The starting design is a nanobody that sits across a strand and a helix of ribonucleoside-diphosphate reductase from Afipia, mainly through CDR2 and CDR3.

Target: MTRQRLPNRRFNETFEFQHAGVNFTASYGRDDGGKIKELFLSGGKAGSVIEAMMSDASTSISIALQSGVKPHELAHSMVRNPDGQPASPLGVVLDDMVMG

Starting nanobody: EVQLVESGGGLVEAGGSLRLSCVASGLTVDDYSMAWFRQVPGQEREFVSHIEARLGNTYYADSVKGRFTISRDNAKNAMYLQMNELKPDDTAVYYCAAARGILVPRRDPNRYSFWGQGTQVTVSS

Predicted complex (target, then binder):
Amino acid sequence: MTRQRLPNRRFNETFEFQHAGVNFTASYGRDDGGKIKELFLSGGKAGSVIEAMMSDASTSISIALQSGVKPHELAHSMVRNPDGQPASPLGVVLDDMVMG
Amino acid sequence: EVQLVESGGGLVEAGGSLRLSCVASGLTVDDYSMAWFRQVPGQEREFVSHIEARLGNTYYADSVKGRFTISRDNAKNAMYLQMNELKPDDTAVYYCAAARGILVPRRDPNRYSFWGQGTQVTVSS
């Protein structure tokens, strides 16, 4: 699978949301066809391990999307609460990507 | 055809309560992030409250926090705004709005695709 990097940012959508009482910010980067290929997710306490892990997860998800992995494949792999809702802010973002 | 129909507006004395309803057809409210906006003639629409698709997380403008409660009833395909401790400054036309998806820039009226006709709320002193 060959990664296709975004050449330049053309449009960047930014969203604020809460998950488990914590505020998060997500940004989507889209390619020329309008498909999301890049994610930036931040939140929690600045400098925390949680913030660092989300940054690394965002980078990993971006590489996967740029390598042809579909959003629904990623969303299906995320941890879920017993009620079926996403257990993490990454799951929220991926479910949002799948909804369109 | 998507339709959002507000009801429940009216005249109320300061300190009183009203409950606004927004009944949807042509969409499933659980799949839409939904919001209330309000507008005084000659002013831009003001964000009041928002409920996220699926998850149901709620957000409020600072001016209404603690007094207003947004909720959703998937069985009735409706959204509600319970307005308590009403003030004359709450007088406005209230609009419900909807956008597909969980993540929506909630405070920007231009990001909502569907709008109701509005219902007048008047709070007398």

Numbering is sequential along each chain, with no antibody scheme applied. Structures and effects are all computed, by comparing predicted interfaces, rather than measured.

In CDR2, Asn57 and Tyr59 hydrogen-bond to the target strand at Gln18, while Arg54 and Leu55 lie by target Gln85. In CDR3, Ile102 rests on the helix, Leu103 spans helix and strand, and Pro105 covers target Phe15. Arg106 and Arg111 pair with target Glu16 and Glu13. Each variant is compared with its parent, the best design so far.

Y59Q/R111W replaces Tyr59, which packs on target Phe17 and Gln18, and Arg111, the partner of target Glu13. Computed binding drops sharply, and no reliable pose emerges. Losing either the aromatic packing or the charge pair could be responsible.

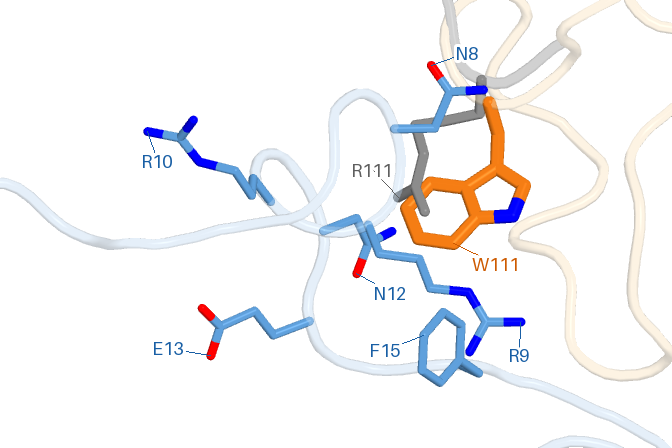
R111W near target Asn12, Glu13 and Phe15, with the old side chain gray, the new one orange and the target's residues blue. Dashes in these pictures mark polar contacts in a single prediction; the text counts only contacts that most of the models share.

R54T/R106K changes Arg54, which contacts target Gln85 and Met99, and Arg106, which binds the side chain and backbone of target Glu16. The variant is a much poorer predicted binder, with uncertain placement. Threonine may be too short, and lysine, though still positive, has different hydrogen-bonding geometry.

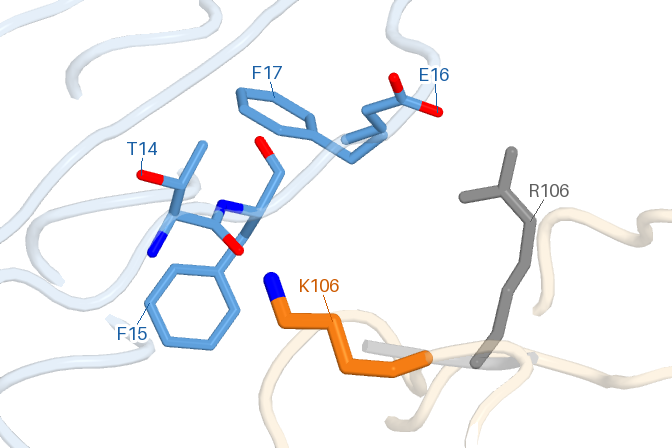
R106K, overlaid on the parent's pose, by target Phe15, Glu16 and Phe17.

Y59F/G101K removes the Tyr59 hydroxyl by the backbone of target Gln18 and enlarges Gly101, which grazes target Asp96 and Met99. The pair is predicted to be harmful and leaves the pose in doubt. A lost hydrogen bond or crowding beside the helix might explain it.

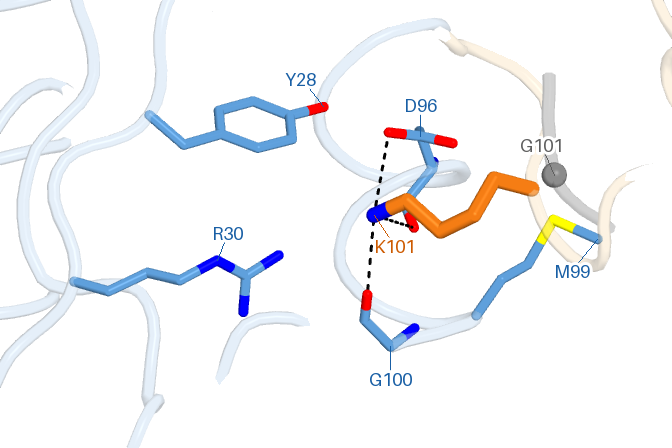
G101K near target Tyr28, Asp96 and Met99.

D31E/L55I lengthens Asp31 of CDR1, which brushes target Met99, and reshapes Leu55, which lies on target Gln85, Pro86 and Val92. Computed binding goes up, and this becomes the parent. Glu31 remains peripheral, while Ile55 keeps Pro86 and Val92 but leaves Gln85. Its branching may suit that nonpolar patch, although the two mutations cannot be separated.

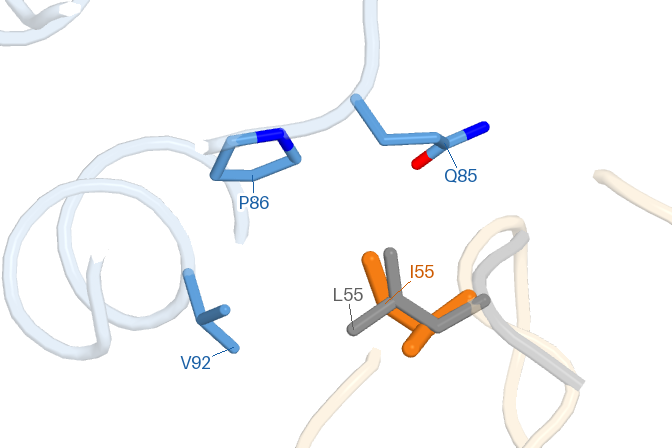
L55I against target Gln85, Pro86 and Val92.

E31R/E52D reverses the charge of Glu31 and shortens Glu52 in CDR2, residues that only skim target Met99 and Phe17, respectively. By the model, the variant is far less likely to bind. It has no settled pose, and such faint original contacts do not explain the loss.

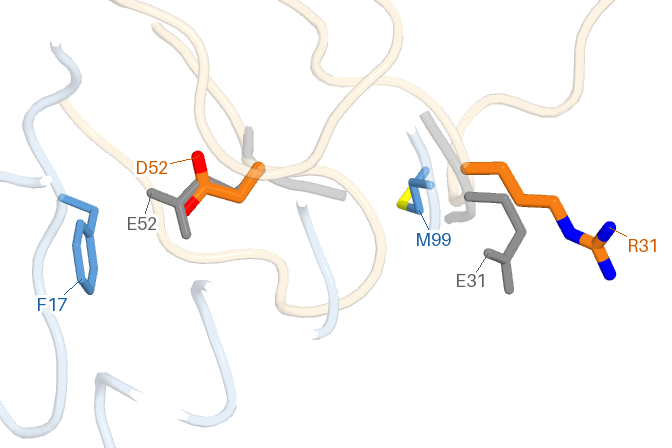
E31R/E52D near target Phe17 and Met99.

E52S/N57R alters Glu52, at the edge of target Phe17, and Asn57, which hydrogen-bonds to the backbone of target Gln18. This is predicted to be very harmful, and the nanobody cannot be placed reliably. Arginine may be too long to reproduce asparagine's close approach.

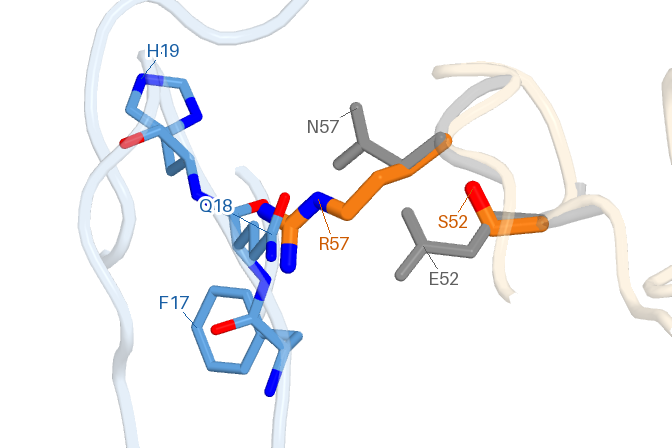
E52S/N57R, overlaid on the parent's pose, by target Phe17, Gln18 and His19.

N57D alone turns the amide facing target Gln18 into a carboxylate. Computed binding falls steeply, with no dependable pose. Aspartate has nearly the same shape but cannot donate a side-chain hydrogen bond, which suggests that this site needs a compact, neutral donor.

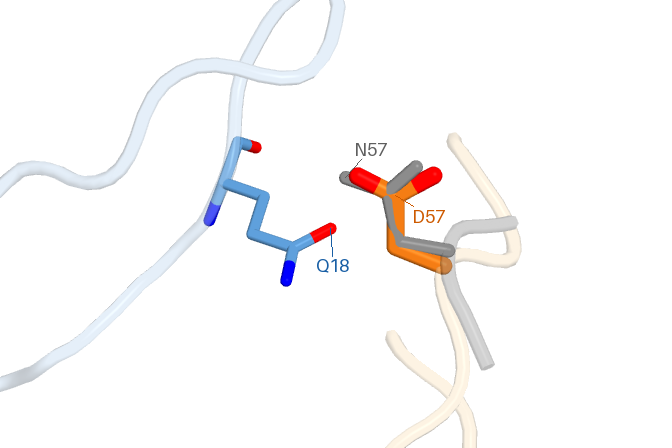
N57D beside target Gln18.

N110D adds a negative charge in CDR3 at Asn110, which has no lasting target contact. The result is a poorer predicted binder. Asp110 also stays clear, and Tyr59 regains packing on target Phe17, so the contacts leave the decline unexplained.

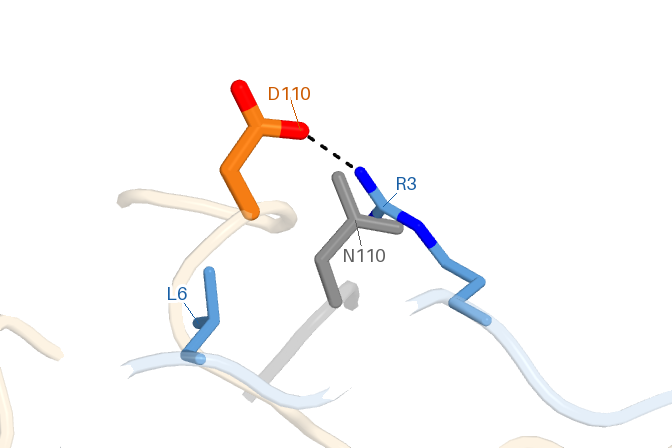
N110D with target Arg3 and Leu6.

R54Y substitutes a ring for Arg54, which in this parent packs on target Met99. The model makes binding much less likely and finds no convincing pose. Arginine's flexible, charged side chain may fit beside the acidic helix better than a stiff ring does.

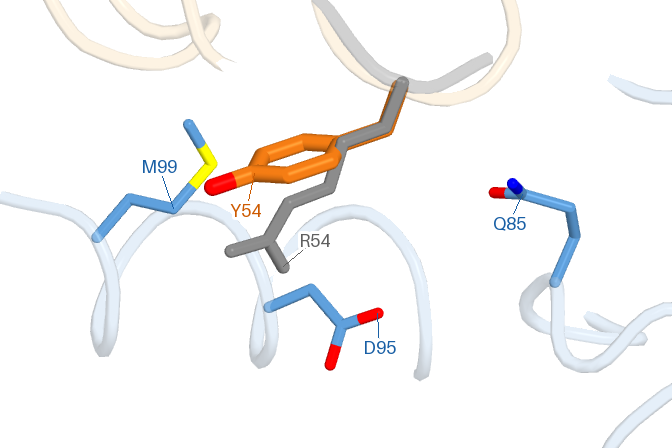
R54Y, overlaid on the parent's pose, by target Gln85, Asp95 and Met99.

V29F/R106F enlarges Val29, a CDR1 residue without steady target contact, and replaces Arg106, here hydrogen-bonded to the backbone of target Glu16. The pair is predicted to be helpful and is carried forward. Phe106 packs on Glu16, neighboring Arg107 takes up a salt bridge to it, and Tyr59 packs on target Phe17. Sharing Glu16 between a ring and a charge may help, as might Phe29, which stays off the target but could support the loops.

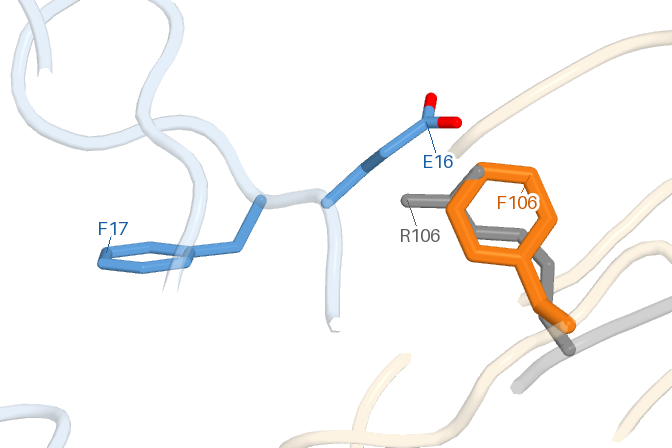
R106F beside target Glu16 and Phe17.

I102T/R111K changes Ile102, which packs on target Asp95, Asp96 and Met99 and bonds to Asp96 through its backbone, and Arg111, paired with target Glu13. Computed binding goes far down, and placement is unreliable. Threonine offers less nonpolar surface, while lysine may imitate arginine's salt bridge poorly.

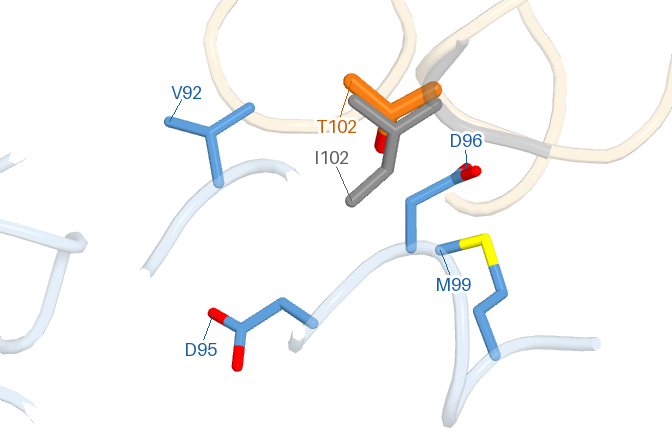
I102T near target Val92, Asp95, Asp96 and Met99.

I102W/L103K replaces Ile102 on the helix and Leu103, which packs on target Phe15, Phe17, Val93 and Asp96. This variant is a far poorer predicted binder and lacks a trustworthy pose. Tryptophan may crowd the helix, and lysine would bring a charge into a largely hydrophobic pocket.

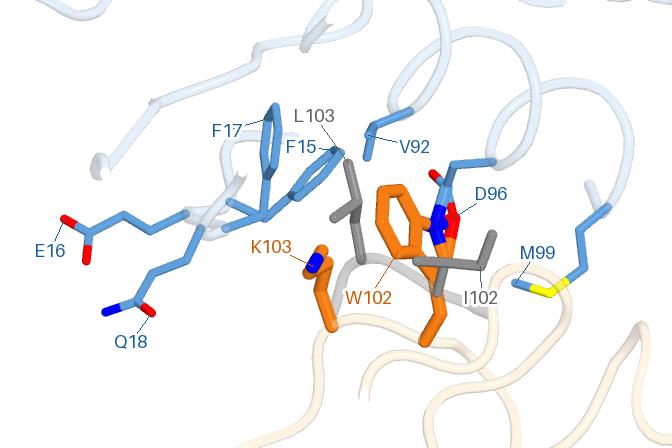
I102W/L103K near target Phe15, Phe17, Val92, Asp96 and Met99.

S113D places an acid at Ser113, a CDR3 residue with no persistent target contact. By the model, the variant is more likely to bind, and it becomes the parent. Asp113 makes no steady contact either, so any benefit is presumably indirect, perhaps through loop shape.

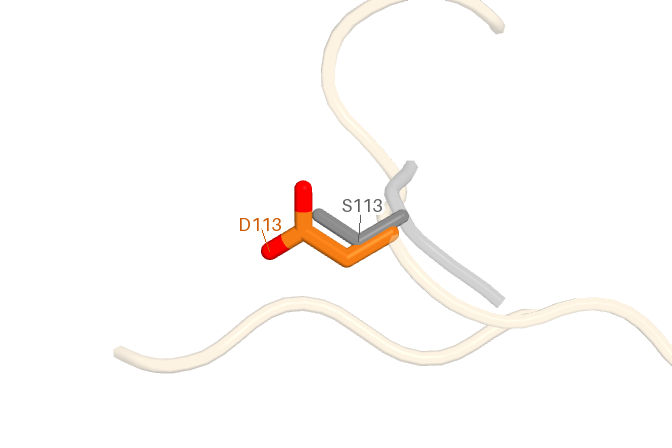
S113D, with no target residue close enough to be drawn.

E31T/F106I changes Glu31, at the fringe of target Met99, and Phe106, which rests on target Glu16. Computed binding goes down. Thr31 still grazes Met99, but Ile106 loses its hold on Glu16 and the Arg107 salt bridge disappears. The ring may help position its neighbor, though Thr31 could share the blame.

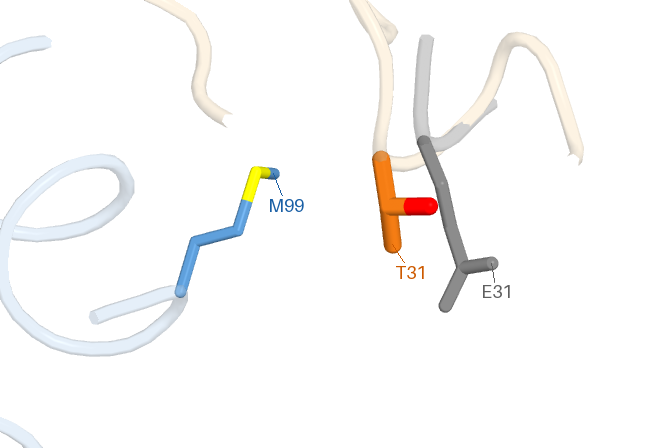
E31T beside target Met99.

F29V/I55L restores the starting residues at Phe29, which is off the interface, and Ile55, which packs on target Val92. The reversal is predicted to be strongly harmful. Val29 makes no steady contact, and Leu55 trades Val92 for target Gln85. Two backbone hydrogen bonds vanish, from Arg54 to Gln85 and from Arg100 to target Met99, suggesting that both loops shift.

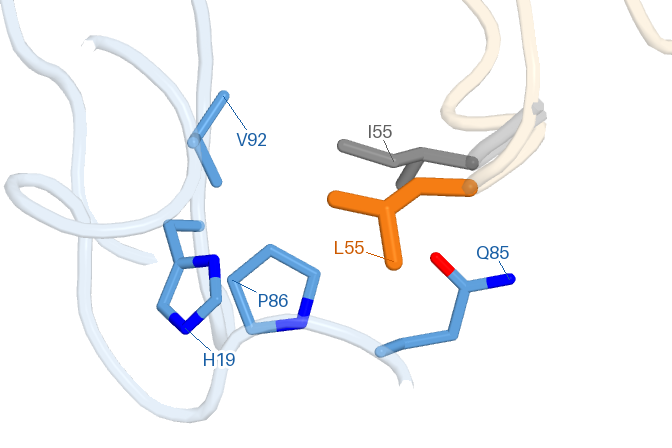
I55L near target Gln85, Pro86 and Val92.

I55L/I102L swaps in the isomer at Ile55, on target Val92, and at Ile102, on target Asp95, Asp96 and Met99. It yields a poorer predicted binder. Leu102 keeps the same contacts, Leu103 gains Val92, and Leu55 touches both Val92 and target Gln85. Arg54 again loses its bond to Gln85, hinting that Leu55 disturbs its neighbor in this parent.

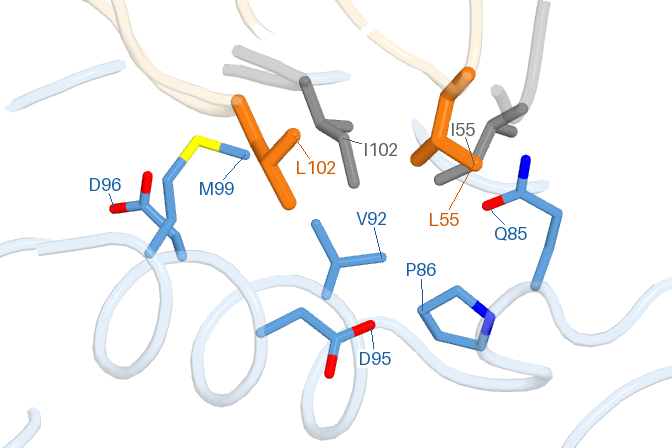
I55L/I102L against target Gln85, Val92, Asp95, Asp96 and Met99.

V104P/R111M alters Val104, which lightly meets target Phe15, and Arg111, which both packs and pairs with target Glu13. Binding becomes far less likely by the model, with no clear pose. Methionine cannot form the salt bridge, and proline may distort CDR3.

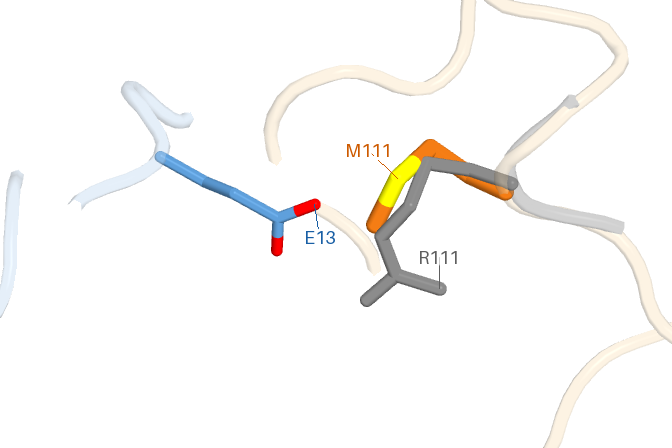
R111M, overlaid on the parent's pose, by target Glu13.

I55H/I102R makes two helix contacts polar: Ile55 on target Val92, and Ile102 on target Asp95, Asp96 and Met99. Computed binding declines heavily and the pose is unresolved. Despite the nearby aspartates, close nonpolar packing may matter more here than an opposite charge.

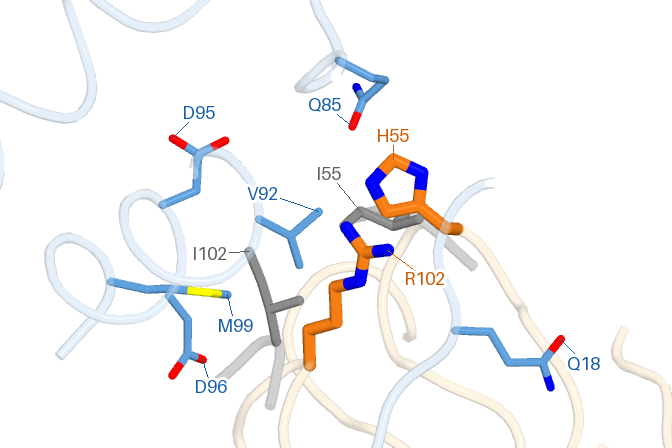
I55H/I102R near target Gln85, Val92, Asp95, Asp96 and Met99.

I102M/R111L removes the branch from Ile102 on the helix and the charge from Arg111 at target Glu13. The pair is predicted to be highly harmful and gives no secure placement. Every Arg111 replacement tried accompanies a large loss, consistent with an important salt bridge, but each has a second mutation alongside it.

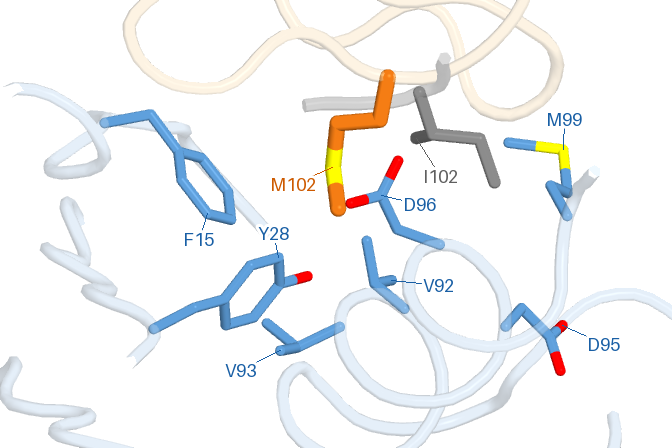
I102M near target Val92, Asp95, Asp96 and Met99.

The best design carries V29F/D31E/L55I/R106F/S113D. It is a far better predicted binder than the start, with a moderately confident modelled interface.

Final nanobody: EVQLVESGGGLVEAGGSLRLSCVASGLTFDEYSMAWFRQVPGQEREFVSHIEARIGNTYYADSVKGRFTISRDNAKNAMYLQMNELKPDDTAVYYCAAARGILVPFRDPNRYDFWGQGTQVTVSS

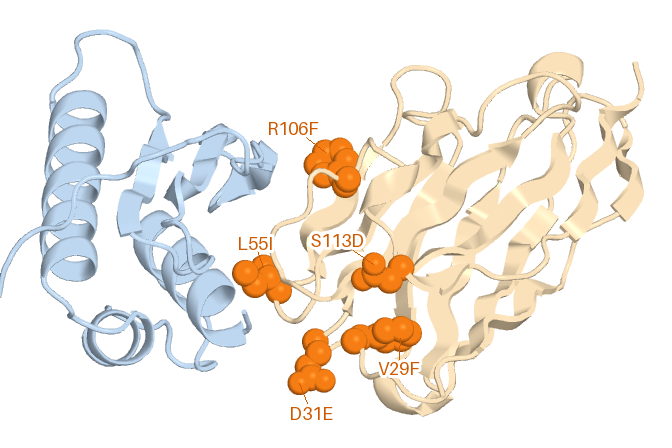
The final complex, with the target pale blue, the nanobody pale orange and side chains that differ from the start as orange spheres.

Against this target, the predictions favor a hydrophobic center with well-placed polar edges. Binder Ile102 covers the helix, Leu103 fills the space among target Phe15, Phe17 and Val93, and both backbones bond to target Asp96. Ile55 supplies a compact, branched contact to target Val92, while Arg54 and Arg100 bond to target Gln85 and Met99.

Along the strand, the model prefers a neutral amide at binder position 57 and tyrosine at 59, both bonding to the backbone of target Gln18. Target Glu16 appears best served by a ring at 106 beside Arg107, and target Glu13 by Arg111, with Pro105 packing nearby. Phe29, Glu31 and Asp113 belong to the favored design despite little or no target contact.

The predictions argue most directly against aspartate at 57 or 110 and tyrosine at 54. On the weaker evidence of paired mutations, they also discourage polar or bulky residues at 55, 102 and 103, and any replacement of Arg111. Even swaps that preserve charge or size deserve caution at this interface.